# Reading a nanobody interface on ribonuclease VapC

The target is ribonuclease VapC from Deinococcus: MIRLLLDTDTISLAVRGEGAVRRHLAATPLTELAVSSVTLMELEFGLSLKPARRAAVEAALSLWLPQVTVLDYGPQDALITAHIRVALRQQGQPTQPYDLLNAGMALARGLMLVTHNTREYERVDGLRLADWMGDTI

The starting binder is a nanobody (VHH): EVQLVESGGGLVQPGGSLRLSCAASGFTLRGYNMSWVRQAPGKGLEWVSYISAFLSLTNYADSVKGRFTISRDNSKNTLYLQMNSLRAEDTASYYCARAKNQPRNFDVWGQGTLVTVSS

A model of the two together, with the target as the first chain:
Amino acid sequence: MIRLLLDTDTISLAVRGEGAVRRHLAATPLTELAVSSVTLMELEFGLSLKPARRAAVEAALSLWLPQVTVLDYGPQDALITAHIRVALRQQGQPTQPYDLLNAGMALARGLMLVTHNTREYERVDGLRLADWMGDTI
Amino acid sequence: EVQLVESGGGLVQPGGSLRLSCAASGFTLRGYNMSWVRQAPGKGLEWVSYISAFLSLTNYADSVKGRFTISRDNSKNTLYLQMNSLRAEDTASYYCARAKNQPRNFDVWGQGTLVTVSS
């Protein structure tokens, strides 16, 4: 059963071996992990801008990422994302729209969002967060 | 109509090489995870290799690592399996298969191409 949605920064940290991220990845069944199609777009964008990194990043990701479920960003995710965006704007705390796409998906699907950028997401009511940089598993 | 058609199989001596092709029609290969799966005579299916839709990430069964290489040419809508240092145990029908978002959940299969490794 899918439980956790990984964002782009978490995946990048896993590739670089930062913090506790690899320990969390090793301790978590891959069947519980998902990435969104939005996160895949961000990964390809970053690698296309810096193609010298592509071979090393792809080698590291090939060990585990293809076994993780890809979730298509769909209409219910979009509805919840729009609701979050309106709520934050009405609070005077607008956030960049791209950051909210994964938040909307995680909330709409009852998933925990795994991110190191918890400051941006803690303002989203009802969104469960984990930060794999920390040693707490 | 969505189709996968394999070619390039045949008879080869141990230590030899073959390159299998899998032509896709009715869909764009680039958008899907693709695998090669083989079935030796009288045996069950054995997954051989895959290449992901995104980033073209590859992985291989231990039995073929270092000898087989999966690739694709999106301009020709074609998947390849380069098989080097072939052994008798590689004798099998080789199938390409398309997966949806769930890993190894295949929804389209080709008809297969027979590879025989024999003196």

The site has a helical face, where target L40, L43, L47, L61, L65 and P66 lie among polar residues, and a strand carrying T69 and V70. The binder's CDR2 covers the helices, while CDR3 reaches toward the strand. Numbering is sequential along each chain, without an antibody scheme. All structures and binding effects described here are computed rather than measured.

## P103->M

Binder P103, in CDR3, rests against target Q67. With methionine there, predicted binding is essentially unchanged. M103 finds no lasting partner, which suggests that the proline contact contributes little in this setting. The parent sequence keeps P103.

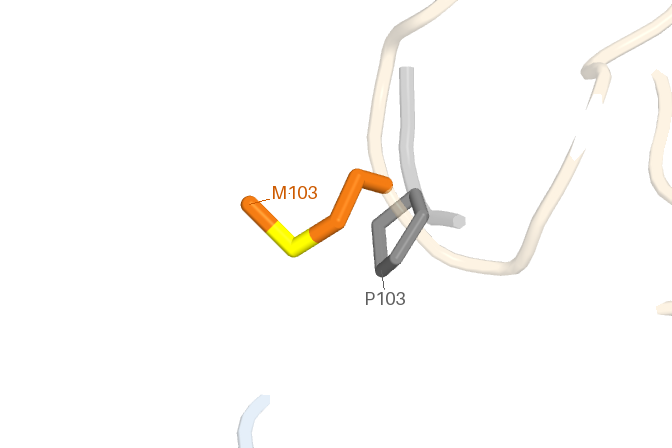
P103->M, with the old binder laid onto the new pose, the old side chain gray and the new one orange; target residues, blue in close-ups, are too distant to appear. Here and below, any dashes link polar atoms that lie close in one sampled model; the text goes by what most predictions agree on, which may be fewer bonds.

## F54->Y, L55->F and L57->F

In CDR2, F54 touches target L40 and E44, L55 touches E44 and L47, and L57 nestles among E58, L61, S62, L65 and P66. Predicted affinity decreases when all three are enlarged. The mutant cannot be placed reliably; crowding is plausible, but no single substitution can be blamed.

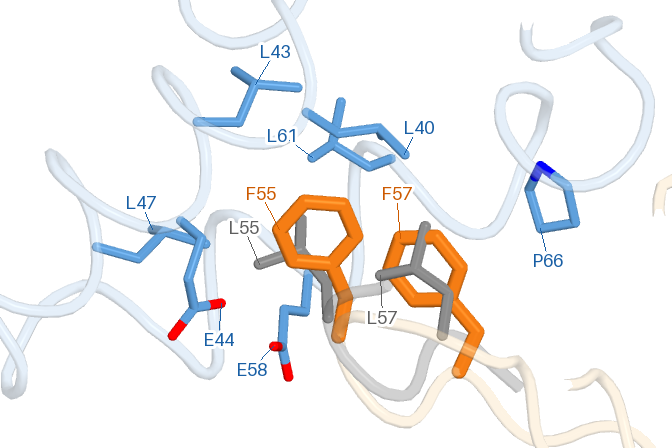
L57->F and L55->F, with target residues including L40, E44, L47 and L61.

## L57->Y

This substitution changes only the leucine lying against the target helix from E58 to P66. Predicted binding is reduced, and no dependable pose emerges. The spot probably suits a branched aliphatic side chain better than a long ring with a polar tip.

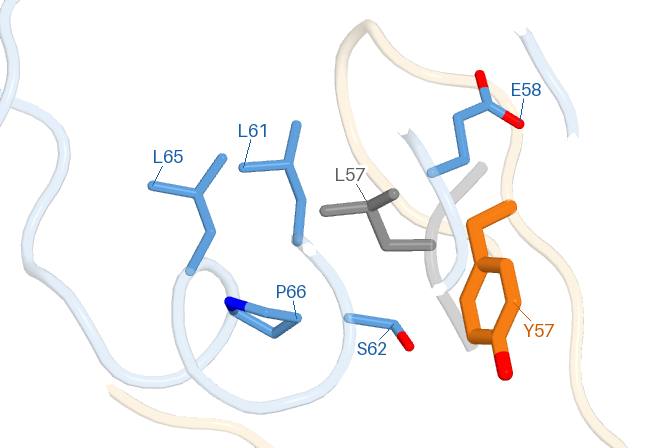
L57->Y beside target E58, L61, S62, L65 and P66.

## N59->F

Binder N59, in CDR2, only grazes target S62. Phenylalanine here decreases predicted affinity. The pose is too uncertain for contacts to explain this, though a rigid hydrophobic ring may be a poor match for the polar groups nearby.

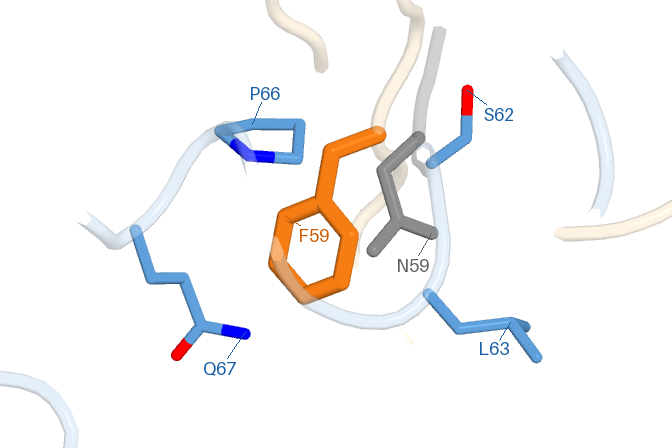
N59->F with target S62, L63, P66 and Q67.

## F54->K

Lysine replaces the binder ring that lies on target L40 and E44. Predicted affinity decreases, and the binder's position becomes uncertain. Although lysine could in principle pair with E44, losing the aromatic surface against L40 likely matters more.

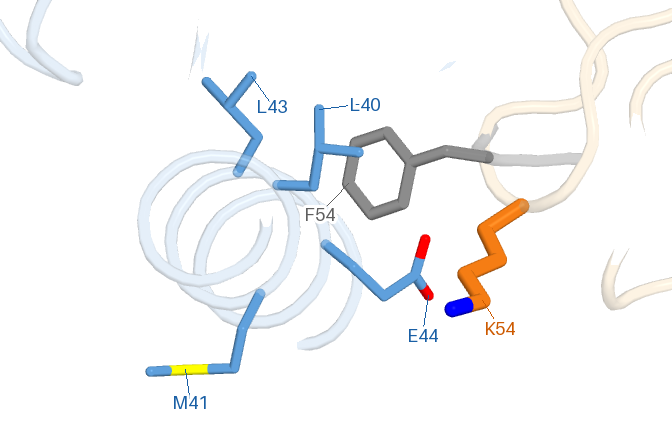
F54->K laid onto the earlier pose, with target L40, M41, L43 and E44.

## T58->I

Binder T58, in CDR2, makes only glancing contact with target S62. With isoleucine, predicted binding is improved. I58 hydrogen-bonds to S62 through its backbone, so the side chain may act indirectly, by settling this stretch of CDR2. This mutant becomes the parent sequence.

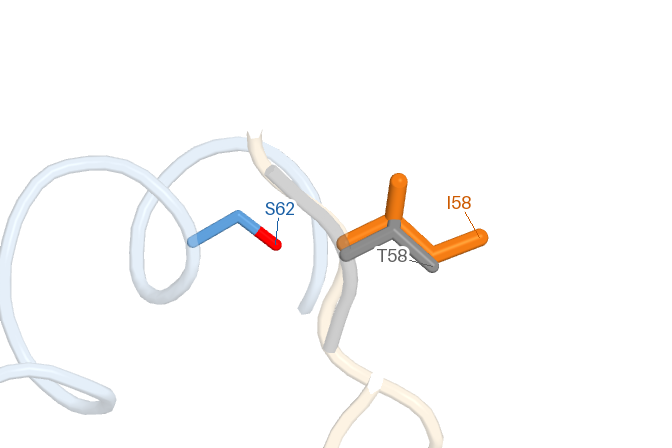
T58->I next to target S62.

## Y50->F, L55->Y and L57->V

In the parent sequence, Y50 of CDR2 leans on target P66, L55 meets L43 and E44, and L57 keeps its seat on the helix. Predicted affinity decreases sharply, with no trustworthy pose. Valine may underfill the leucine's place, or tyrosine may crowd position 55, but the three effects cannot be separated.

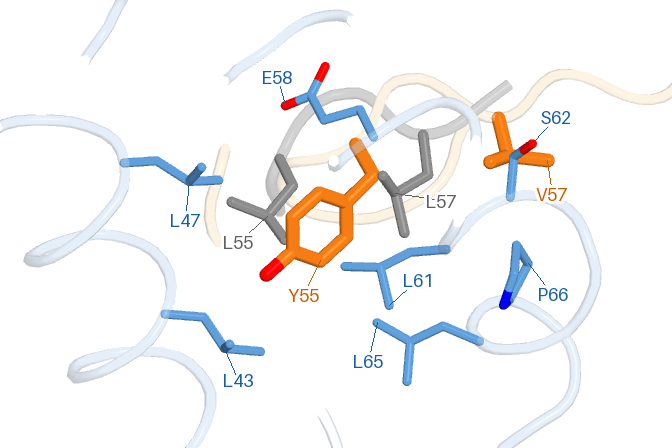
L55->Y and L57->V, with target residues including L43, L47, L61 and L65.

## Q102->G

Binder Q102, in CDR3, just brushes target T69. Predicted binding is reduced in the glycine mutant. G102 still brushes T69, but neighboring binder N101 loses its backbone pairing and packing with target V70, along with its hydrogen bond to D72. Glycine's flexibility probably loosens the loop.

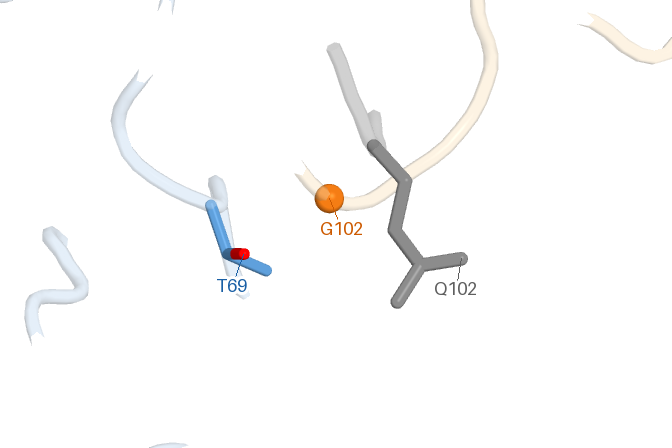
Q102->G beside target T69.

## Y50->I, F54->Y and N59->R

Binder Y50 lies against target P66, F54 against L40 and E44, and N59 now hydrogen-bonds to the backbone of S62. Predicted affinity increases, and all three substitutions enter the parent sequence.

I50 only skims target P66 and Q67, and Y54 retains L40. R59 hydrogen-bonds to the backbone of target L63 and lies along P66 and Q67, while binder R104 gains a hydrogen bond to Q67. Arginine's reach is an appealing explanation, but this mutant alone cannot assign the credit.

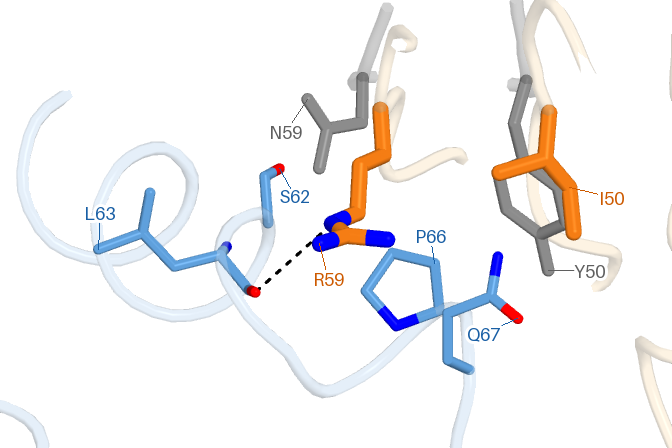
N59->R and Y50->I with target S62, L63, P66 and Q67.

## Q102->G alongside I50, Y54 and R59

Binder Q102 now sits firmly against target T69. Removing its side chain decreases predicted affinity. G102 lightly touches target Q67, V68 and T69. A few contacts appear elsewhere, but binder N101 loses its backbone pairing with V70, and R59 comes away from P66 and Q67. A looser CDR3 is again a reasonable reading.

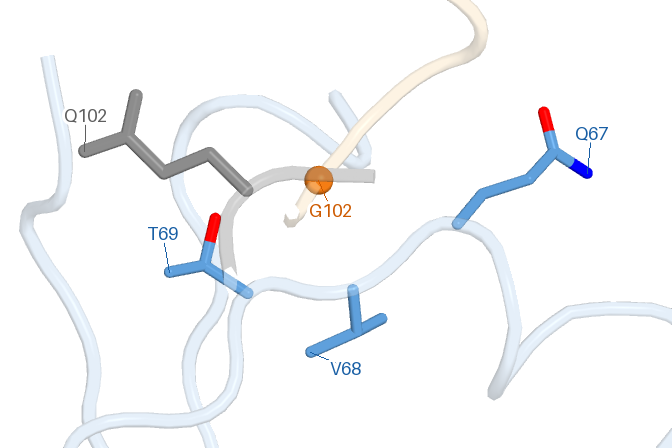
Q102->G with target Q67, V68 and T69.

## I50->Y

This reversion replaces the binder isoleucine at the fringe of target P66 and Q67. Predicted binding is reduced, even though Y50 regains its packing on P66. The comparison isolates a benefit of isoleucine, which the contacts do not explain.

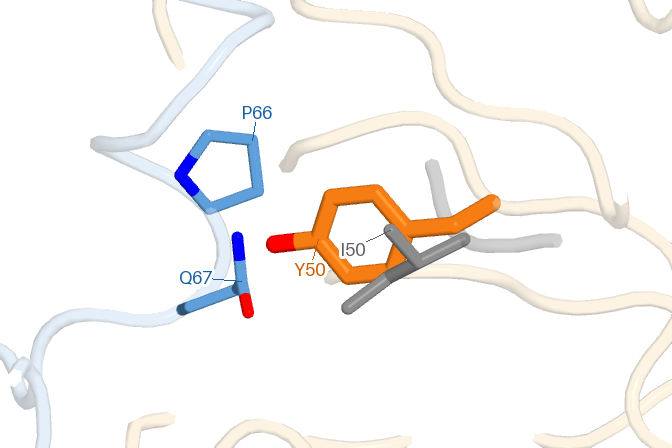
I50->Y beside target P66 and Q67.

## Y54->F

Binder Y54 rests on target L40, and this reversion removes only its hydroxyl. Predicted affinity increases. F54 reaches target L40, L43 and L65, and binder L55 trades E44 for L47, although I58 loses its bond to S62 and R59 its packing on P66. The leucine cluster likely prefers a ring with no polar group to bury. F54 is carried into the parent sequence.

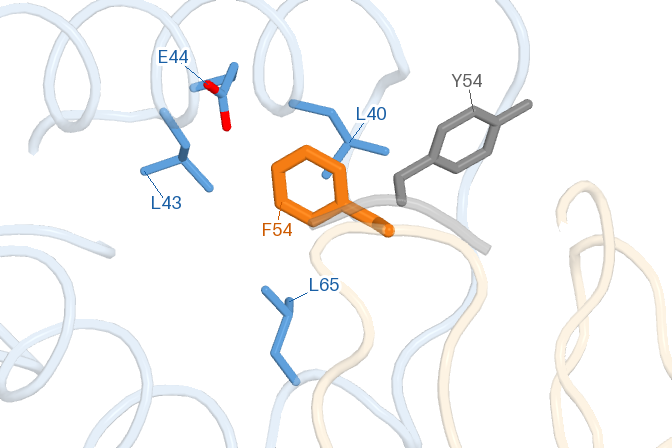
Y54->F with target L40, L43, E44 and L65.

## I50->Y, Q102->G and P103->M

Binder I50 skims target P66 and Q67, Q102 meets T69, and P103 now covers P66, Q67 and V68. Predicted binding is greatly reduced in the triple mutant. Y50 and M103 both press on P66, which G102 grazes. Elsewhere, binder S52 loses P66 and F54 loses L43 and L65, suggesting a disturbance that spreads across the interface.

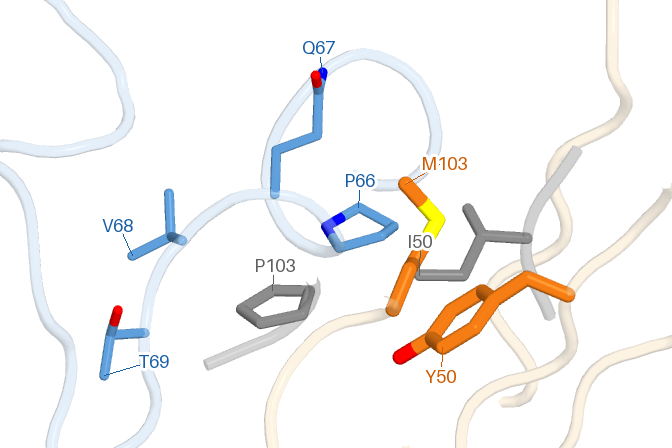
P103->M and I50->Y with target P66, Q67, V68 and T69.

## I50->Y alongside F54

Here the only change is to binder I50, with its faint contact to target P66 and Q67. Predicted affinity decreases steeply. Y50 takes up P66, while binder S52 loses it and F54 leaves target L43 and L65. The bulky ring may keep CDR2 from seating closely.

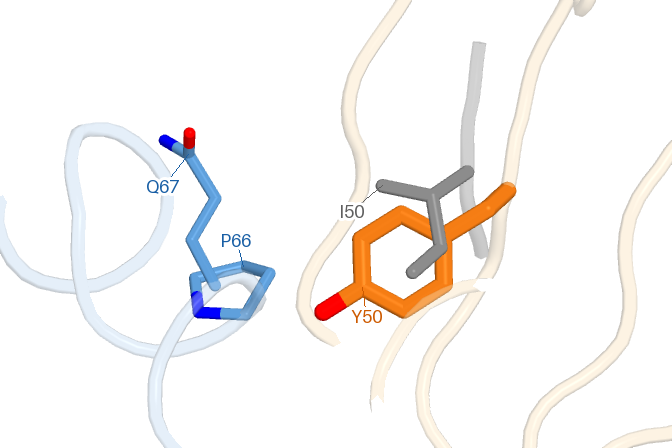
I50->Y near target P66 and Q67.

## Q102->G alongside F54

Glycine alone replaces the binder glutamine resting on target T69. The result is a large decrease in predicted affinity. G102 makes a backbone hydrogen bond to T69, yet binder F54 loses target L43 and L65, and L55 moves from L47 to E44. The extra freedom in CDR3 may alter how the whole binder sits.

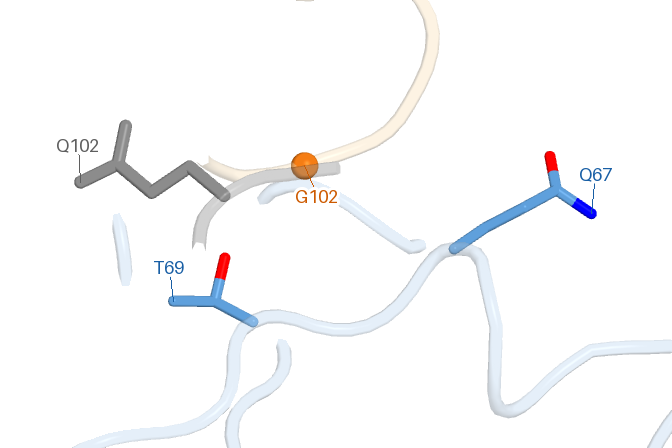
Q102->G with target Q67 and T69.

## P103->M alongside I50, I58 and R59

Binder P103 spans target P66, Q67 and V68 in this parent sequence. With methionine, predicted binding is strongly reduced. M103 keeps P66 and Q67 but misses V68, while binder S52 loses P66 and F54 loses L43 and L65. The same substitution is neutral in the starting design, so proline seems to matter once it fits closely against the target.

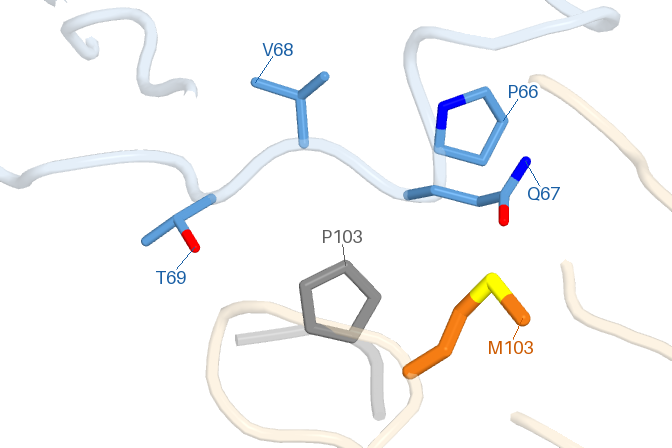
P103->M beside target P66, Q67, V68 and T69.

## I58->F, N101->D and P103->S

Binder I58 grazes target S62, N101 hydrogen-bonds to V70 and D72, and P103 covers P66 through V68. Predicted affinity decreases greatly. The pose shifts, and although F58 gains packing and a backbone hydrogen bond with S62, neither D101 nor S103 holds a stable contact. Repulsion between binder D101 and target D72 is plausible, but is not tested separately.

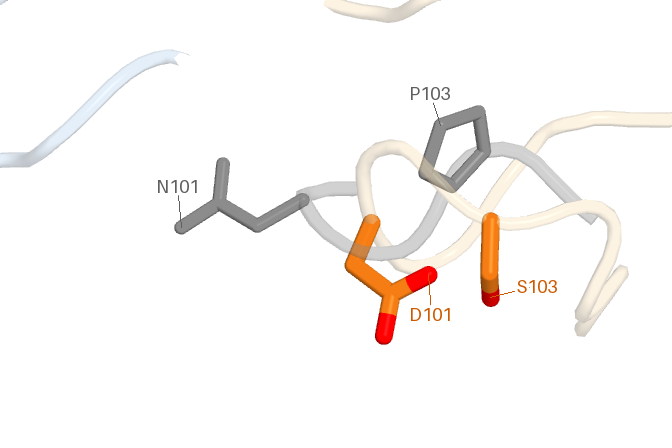
N101->D and P103->S, with the old binder laid onto the new pose and no target residue near enough to draw.

## The resulting design

The best design is the parent sequence reached with Y54->F: EVQLVESGGGLVQPGGSLRLSCAASGFTLRGYNMSWVRQAPGKGLEWVSIISAFLSLIRYADSVKGRFTISRDNSKNTLYLQMNSLRAEDTASYYCARAKNQPRNFDVWGQGTLVTVSS

It differs from the start by Y50->I, T58->I and N59->R. Its predicted binding is greatly improved over the starting nanobody, and the modelled interface is moderately confident.

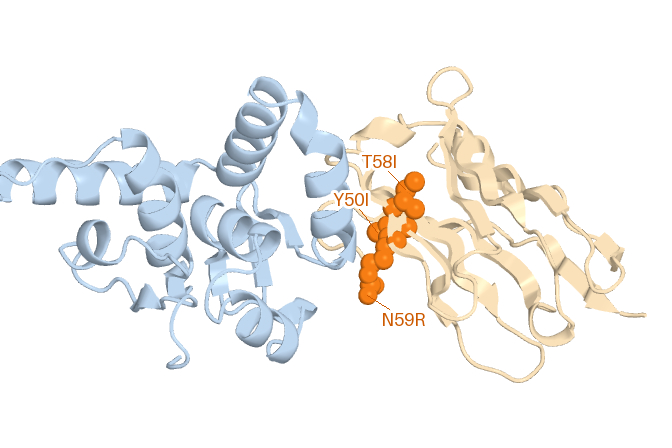
The final complex, with the target pale blue, the binder pale orange and the side chains that differ from the start as orange spheres.

## What this target wants from a binder

On the helical face, the predictions favor well-fitted hydrophobic side chains. Binder F54 offers a plain aromatic ring to target L40, L43 and L65, while L55 covers L47 and L57 lies among L61, L65 and P66. Isoleucine is preferred to tyrosine at binder position 50 and to threonine at 58, despite little direct contact. Binder R59 reaches the backbone of target L63, though its own contribution is never isolated.

Toward the strand, the predictions favor an intact CDR3. Binder N101 supplies a neutral amide and hydrogen bonds to target V70 and D72, Q102 rests on T69, rigid P103 fits against P66 through V68, and R104 bonds to Q67.

The predictions argue against lysine or tyrosine at binder position 54, tyrosine at 50 or 57, phenylalanine at 59, glycine at 102 and, once the interface fits closely, methionine at 103. A new local contact is a poor guide by itself, since several mutants gain one while F54 slips off part of its leucine cluster and predicted affinity decreases.